# A nanobody against UPF0235 protein DRQ25_13985

A histidine on a strand near the N-terminus marks the center of this site on the bacterial UPF0235 protein DRQ25_13985. All structures and outcomes here are computed, not measured, so whether an edit strengthens, weakens or maintains binding is a computational prediction.

The target sequence, possibly one domain of the protein: MRGENGILHLRIKVIPRAGITEVRGRMADNTVKIALNAPPSDGKANAELIKFLAGEFATRSSSVSILSGNSSRKKLIAIASYSKIPGWFREQVP

The starting nanobody: QVQLQESGGGLVQPGGSLRLSCAASGSISRINERGWYRQAPGKQREPVAISFSDGGTAYAEPVKGRFTISRDNAQNKVYLQMNSLKPEDTAVYYCWLLPFGRRASSWGQGTQVTVSS

Numbering runs sequentially along each chain and follows no antibody scheme. In the starting model, binder Y37, I50, F52 and W96 gather around that histidine, target H9, with Y37 also hydrogen bonding to it. Binder D54 forms a salt bridge with target R11 and a hydrogen bond with target N30. In the framework, P47 lies against target L67 and E61 runs along target L67 to G69. In CDR3, F100 rests on target V93, and R103 makes a backbone-to-backbone hydrogen bond with target G6.

Each mutant is built on and compared with the parent, meaning the best design up to that point. Swaps always refer to binder residues.

## The histidine strand and CDR3

E33->N/R103->L scores far below the parent. In the parent, E33 of CDR1 only grazes target H9, while R103 holds target G6 through its main chain. The mutant has no reliable modelled pose, so neither new side chain can be assessed, and the loss cannot be divided between them.

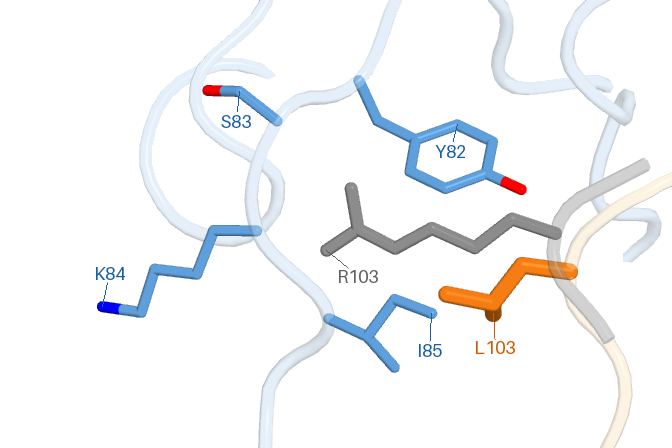
R103->L near target Y82, S83, K84 and I85, with the mutant laid onto the parent's pose, the old side chain gray, the new one orange and target residues blue. Each close-up shows one of several predicted models, with close polar atoms joined by dashes; the text follows the consensus of the predictions, so the two can differ.

F52->L is predicted to be strongly deleterious. The CDR2 phenylalanine lies against both target H9 and R11, and with leucine the model finds no dependable placement for the binder. A flat aromatic face suits imidazole and guanidinium groups, and a smaller, branched side chain probably cannot cover them as well.

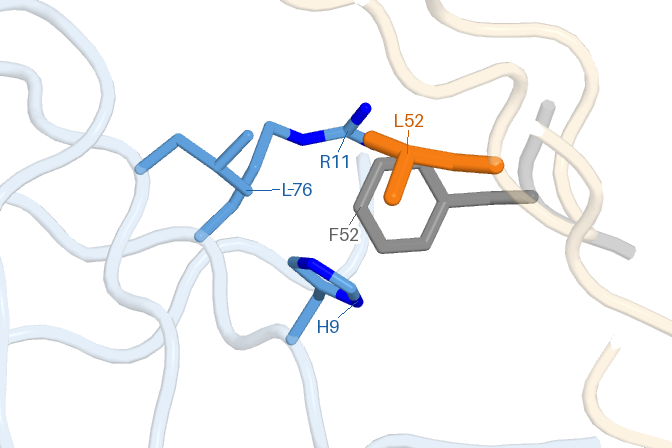
F52->L beside target H9, R11 and L76.

F100->L/S106->G comes out behind in the prediction. The parent's F100 sits on target V93, and S106 has no stable contact. Leucine is a reasonable partner for valine, and glycine could loosen the base of CDR3, but the mutant's pose is too uncertain to show whether either matters.

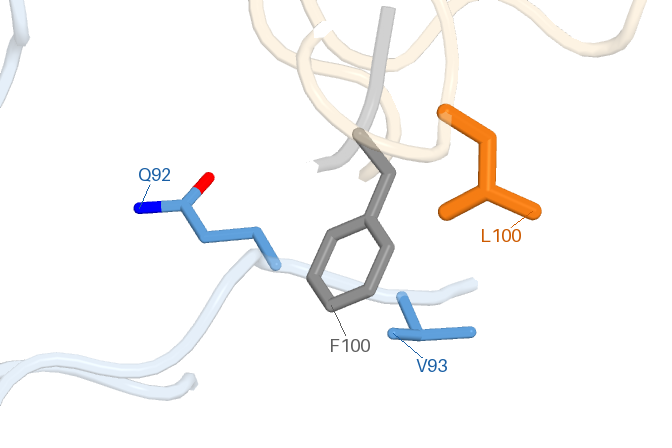
F100->L beside target Q92 and V93.

G56->K/R103->V also scores below the parent, again without a trustworthy pose. G56 lies at the edge of target R11, so lysine may bring like charges together. Valine adds a β-branch where the binder's backbone meets target G6. Either could contribute.

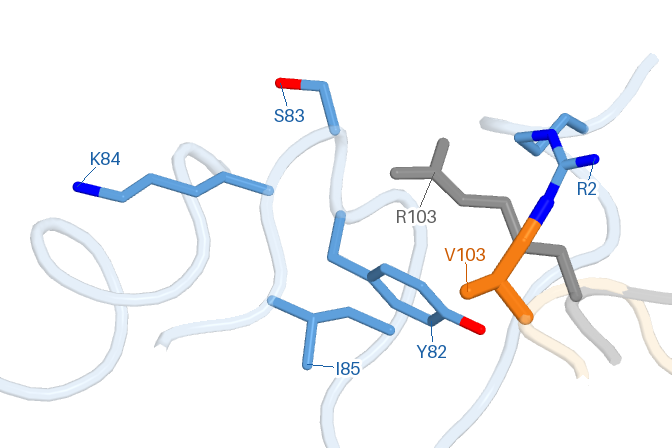
R103->V near target R2, Y82, S83, K84 and I85.

G56->Y/R103->Y is predicted to be neutral, but the binder docks differently. Y56 lies against target S68, G69 and N70, where the glycine skimmed R11. Y103 meets target L8, F89, R90 and E91, in place of the bond to G6. The tyrosines find broad surfaces in this arrangement, with no net advantage, and are not kept.

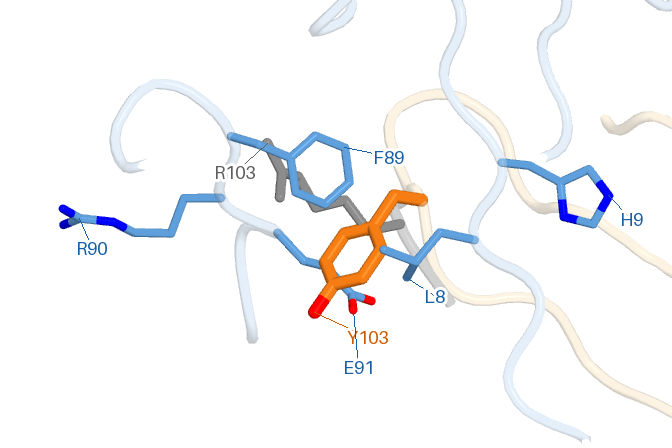
R103->Y with target L8, H9, F89, R90 and E91, the parent laid onto the mutant's pose.

E33->Y/R103->L falls far behind in the prediction and yields no credible complex. A bulky ring at the margin of target H9 might crowd the residues already there. However, both mutants so far that alter E33 also carry L103, so the responsible swap is unresolved.

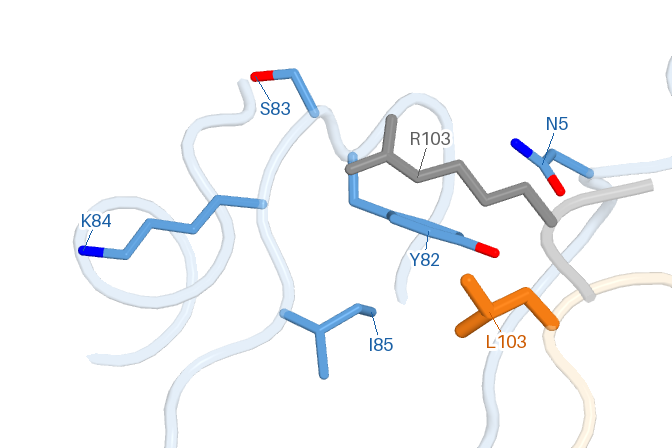
R103->L near target N5, Y82, S83, K84 and I85.

W96->S scores far below the parent. The CDR3 tryptophan presses against target H9, and the serine mutant cannot be placed with confidence. Removing the indole likely opens a gap beside the histidine, and may also take support away from the binder's own loop.

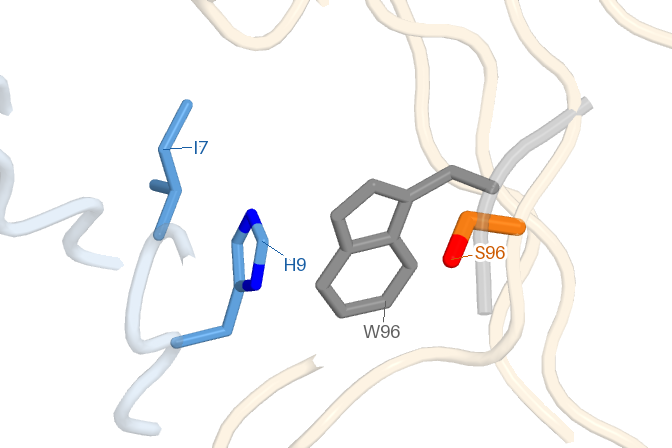
W96->S beside target I7 and H9.

For I50->L/F52->Q, the predicted effect is strongly deleterious, and no reliable pose emerges. Both original side chains contact target H9, with F52 also covering R11. Glutamine, like leucine before it, lacks the ring at position 52. That could account for the whole loss, leaving the effect of L50 unknown.

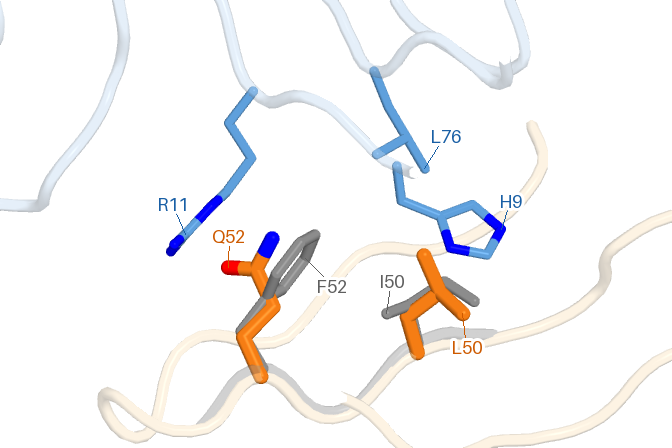
I50->L/F52->Q beside target H9, R11 and L76, with the mutant laid onto the parent's pose.

## CDR3 and the two ends of the target chain

A104->R/S105->D comes out ahead in the prediction and becomes the parent. The original small residues only brush the target's N-terminal loop, A104 at E4 and G6, and S105 at G6 and I7. Now R104 reaches target G3, while D105 lies against target G6 and hydrogen bonds to the backbone of I7. Binder R103 also gains contact with target N5. Longer polar side chains suit an exposed main chain, and the benefit plausibly comes from fuller coverage of this loop, though the swaps are not tested separately.

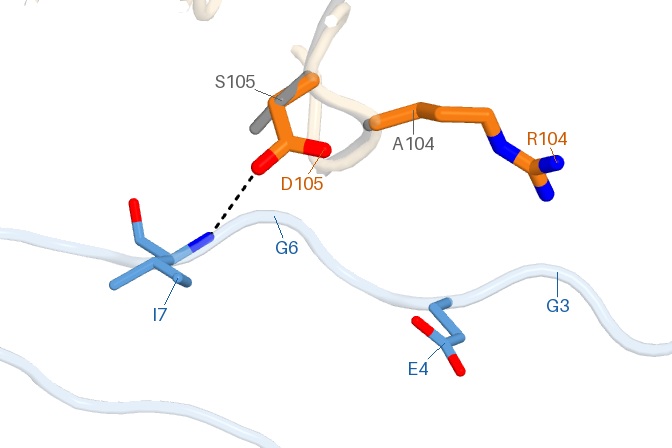
A104->R/S105->D with target G3, E4, G6 and I7.

F100->H/G101->R scores above that parent and replaces it. F100 has only a glancing contact with target V93 in the parent, whereas H100 settles against it. R101 just reaches target R90, where glycine had no stable contact. A closer fit on the valine may help, as may a less flexible loop once the glycine is gone. The light touch between arginines is an unlikely explanation.

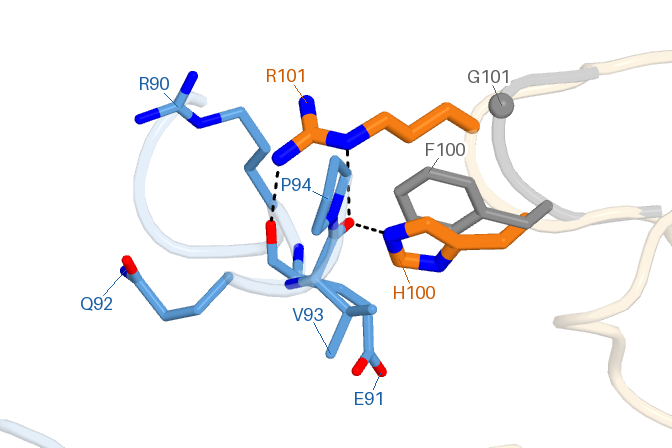
F100->H/G101->R with target R90, E91, Q92, V93 and P94.

G56->L/H100->Y is predicted to be strongly deleterious. Y100 keeps the contact with target V93, and L56 presses on target R11, which glycine only skimmed. The binder shifts: its W107 gains target I7, but D54 loses its hydrogen bond to target N30 and E61 no longer lies against target S68. The extra bulk at either position may displace the binder, trading established contacts for new ones.

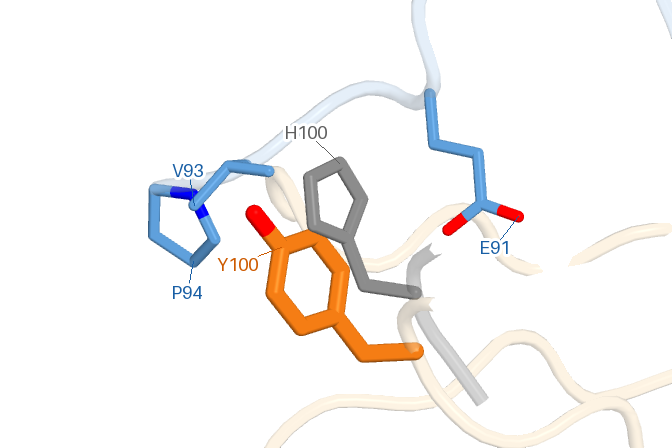
H100->Y with target E91, V93 and P94.

## CDR2 against the target's strands

A58->G is predicted to be beneficial and is carried forward. The alanine methyl rests on target L76, which glycine hardly reaches. Meanwhile binder K64 gains contact with target S68, and D105 loses its hydrogen bond to the target I7 backbone. Removing the methyl may let this edge of the nanobody settle nearer the S68 strand. Because the swap is made alone, the gain belongs to it, even though its own contact shrinks.

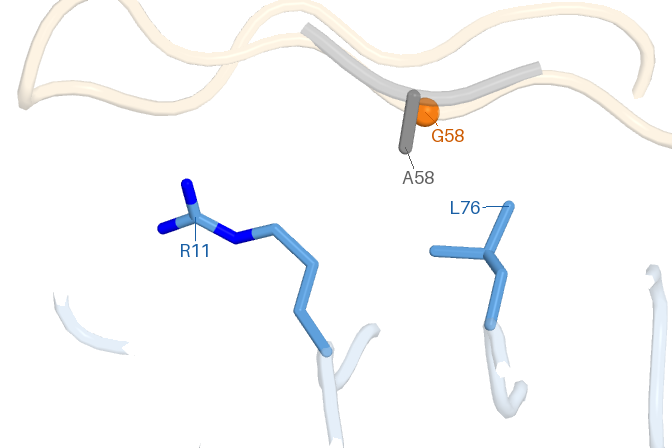
A58->G beside target R11 and L76.

I50->V scores level with the parent, which stays in place. Valine contacts target H9 as isoleucine does, and binder D105 recovers its bond to the target I7 backbone. Either β-branched hydrophobic side chain seems sufficient here.

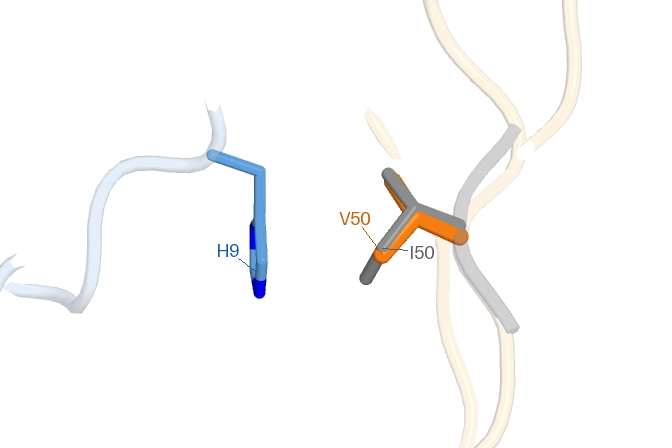
I50->V beside target H9.

## Around the target's N-terminal loop

R103->K/D105->W comes out far behind in the prediction. In the parent, R103 lies against target N5 and I85 and keeps its backbone bond to G6, but K103 makes no lasting contact. W105 covers target G6 and I7, where aspartate covered G6. Binder E33 gains a hydrogen bond to target H9 and R104 meets target E4, without making up the loss. Positive charge at 103 is not enough in this mutant. The tryptophan may push its neighbor off the loop, or lysine may simply fit poorly.

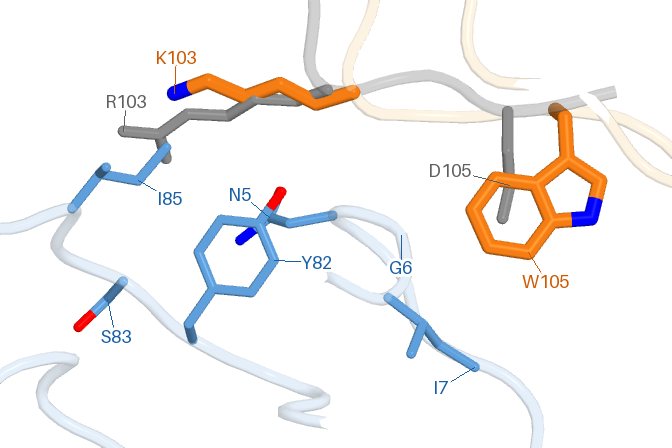
R103->K/D105->W with target N5, G6, I7, Y82, S83 and I85.

R103->L/D105->S scores below the parent. L103 preserves the backbone bond to target G6 and the contact with I85, and exchanges target N5 for Y82. S105 merely grazes target N5, G6 and I7, giving up the aspartate's firmer contact with G6. With leucine well seated, the loss of D105 is the likelier cause, although this pair alone cannot establish that.

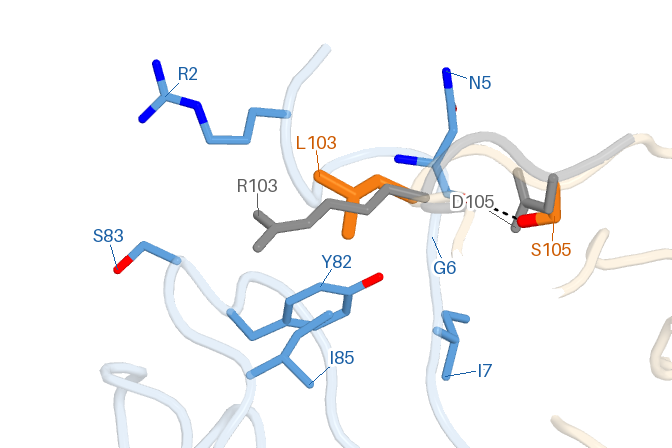
R103->L/D105->S with target R2, N5, G6, I7, Y82, S83 and I85.

E33->D/T57->I makes no appreciable difference to the prediction and is not retained. The original residues lightly touch target H9 and R11, respectively, and neither replacement has a stable contact. Elsewhere, binder D105 bonds to the target I7 backbone and W107 meets the same residue, while K64 loses both its packing and its hydrogen bond with target S68. These changes may roughly cancel.

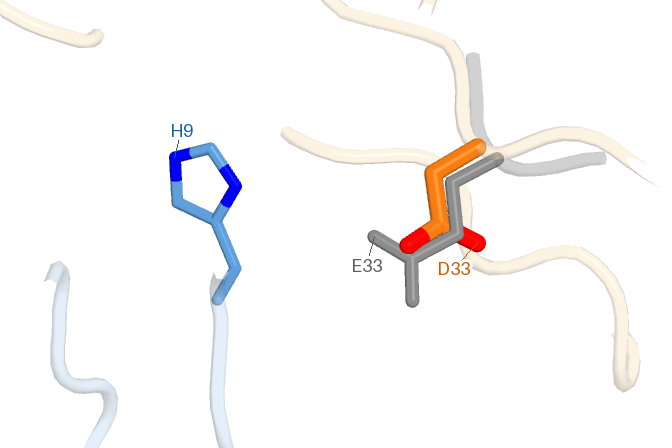
E33->D beside target H9.

L98->N/R103->L is predicted to be strongly deleterious, and the pose moves. L98 lightly touches target I7 and L8 in the parent, whereas N98 ends up just within reach of target R26. L103 has none of the arginine's contacts with target N5, G6 or I85. Since leucine at 103 holds the G6 bond in another mutant of this parent, suspicion falls on the polar swap at 98, which may disturb the shape of CDR3.

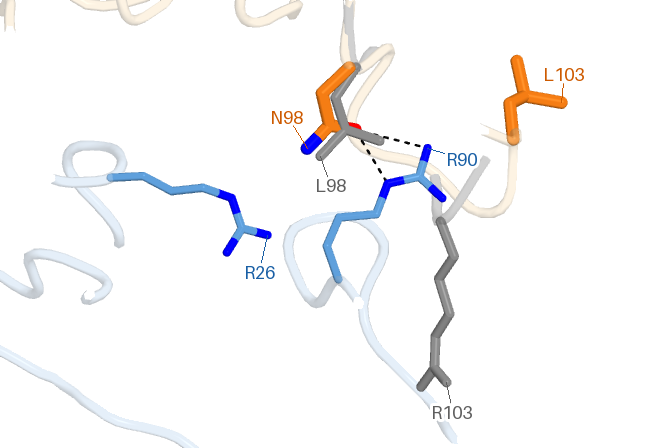
L98->N/R103->L with target R26 and R90, the parent laid onto the mutant's pose.

G58->A/R103->E scores far below the parent. Alanine regains target L76 and binder K64 stops packing against target S68, reversing what the glycine did. E103 only skims target N5 and G6, losing both the backbone bond and target I85. The methyl probably explains part of the drop, and a carboxylate is a poor match for the nonpolar isoleucine.

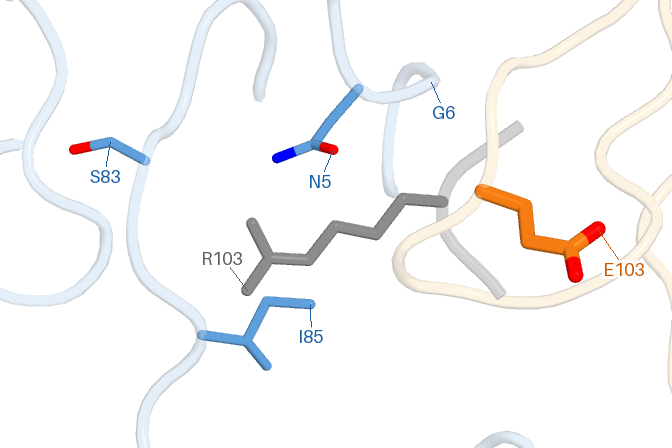
R103->E with target N5, G6, S83 and I85.

H100->L/R103->L comes out ahead in the prediction and is adopted. L100 sits against target V93, whereas H100 in this parent only brushes Q92 and V93. L103 keeps the arginine's contacts with target N5 and I85 and the backbone bond to G6. Binder R101 gains a hydrogen bond to the backbone of target P94, while K64 loses its hydrogen bond to target S68.

Leucine suits the valine and isoleucine surfaces, but neither swap is isolated. Both leucines appear earlier in mutants that score below their parents, so their value likely depends on the surrounding residues, including R101 and D105.

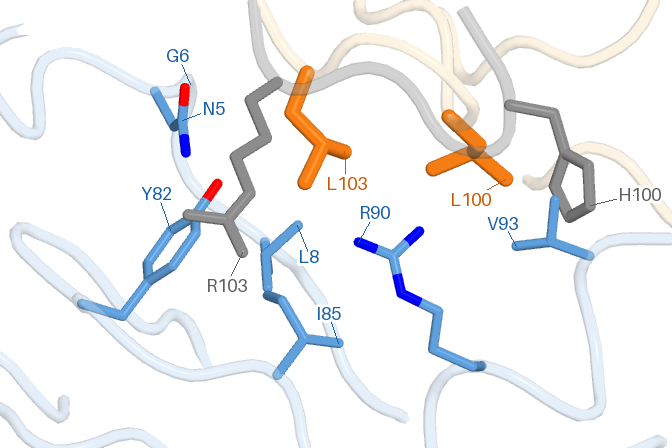
H100->L/R103->L with target N5, G6, L8, Y82, I85, R90 and V93.

## The resulting complex

That mutant is the best design overall. It scores far above the starting nanobody, and its interface is predicted with confidence. Relative to the start, it carries A58->G/F100->L/G101->R/R103->L/A104->R/S105->D.

Its sequence: QVQLQESGGGLVQPGGSLRLSCAASGSISRINERGWYRQAPGKQREPVAISFSDGGTGYAEPVKGRFTISRDNAQNKVYLQMNSLKPEDTAVYYCWLLPLRRLRDSWGQGTQVTVSS

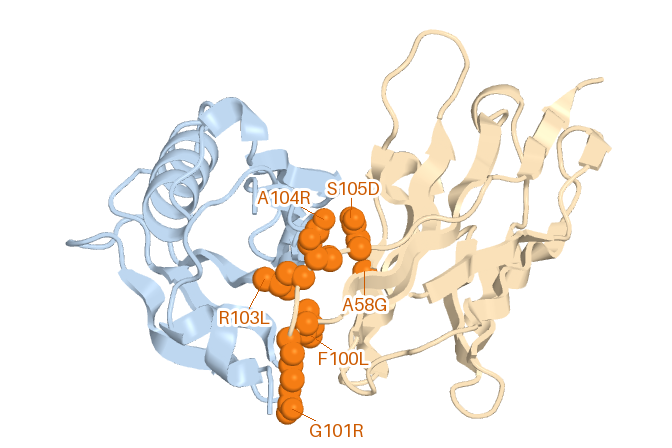
The whole final complex, with the target pale blue, the binder pale orange and side chains that differ from the start as orange spheres.

## What the target wants from a binder

The predictions favor large aromatic side chains around target H9. Binder F52 and W96 each suffer heavily from a single swap to a smaller residue, while position 50 accepts isoleucine or valine. Binder Y37 on target I7 and H9, D54 on R11 and N30, and P47 and E61 on the L67 strand are present at both start and finish, though never varied. Glycine is preferred to alanine at binder position 58, apparently letting K64 reach target S68.

In CDR3, the models favor a residue at 103 that keeps the backbone bond to target G6 and lies against N5 and I85, which arginine or leucine can do in a suitable loop. They also favor aspartate at 105 against target G6, leucine at 100 on target V93, and arginine at 101 reaching the target P94 backbone. These preferences come from paired swaps and are best treated as a set. R104 arrives with D105 but has no firm contact in the final model.

The clearest things to avoid are losing the rings at 52 and 96 and restoring the methyl at 58. With less certainty, the predictions also disfavor asparagine at 98, lysine or glutamate at 103, and tryptophan or serine at 105. No mutant with a larger residue at 56 comes out ahead, and added contacts bring no predicted gain here when they come with a displaced binder.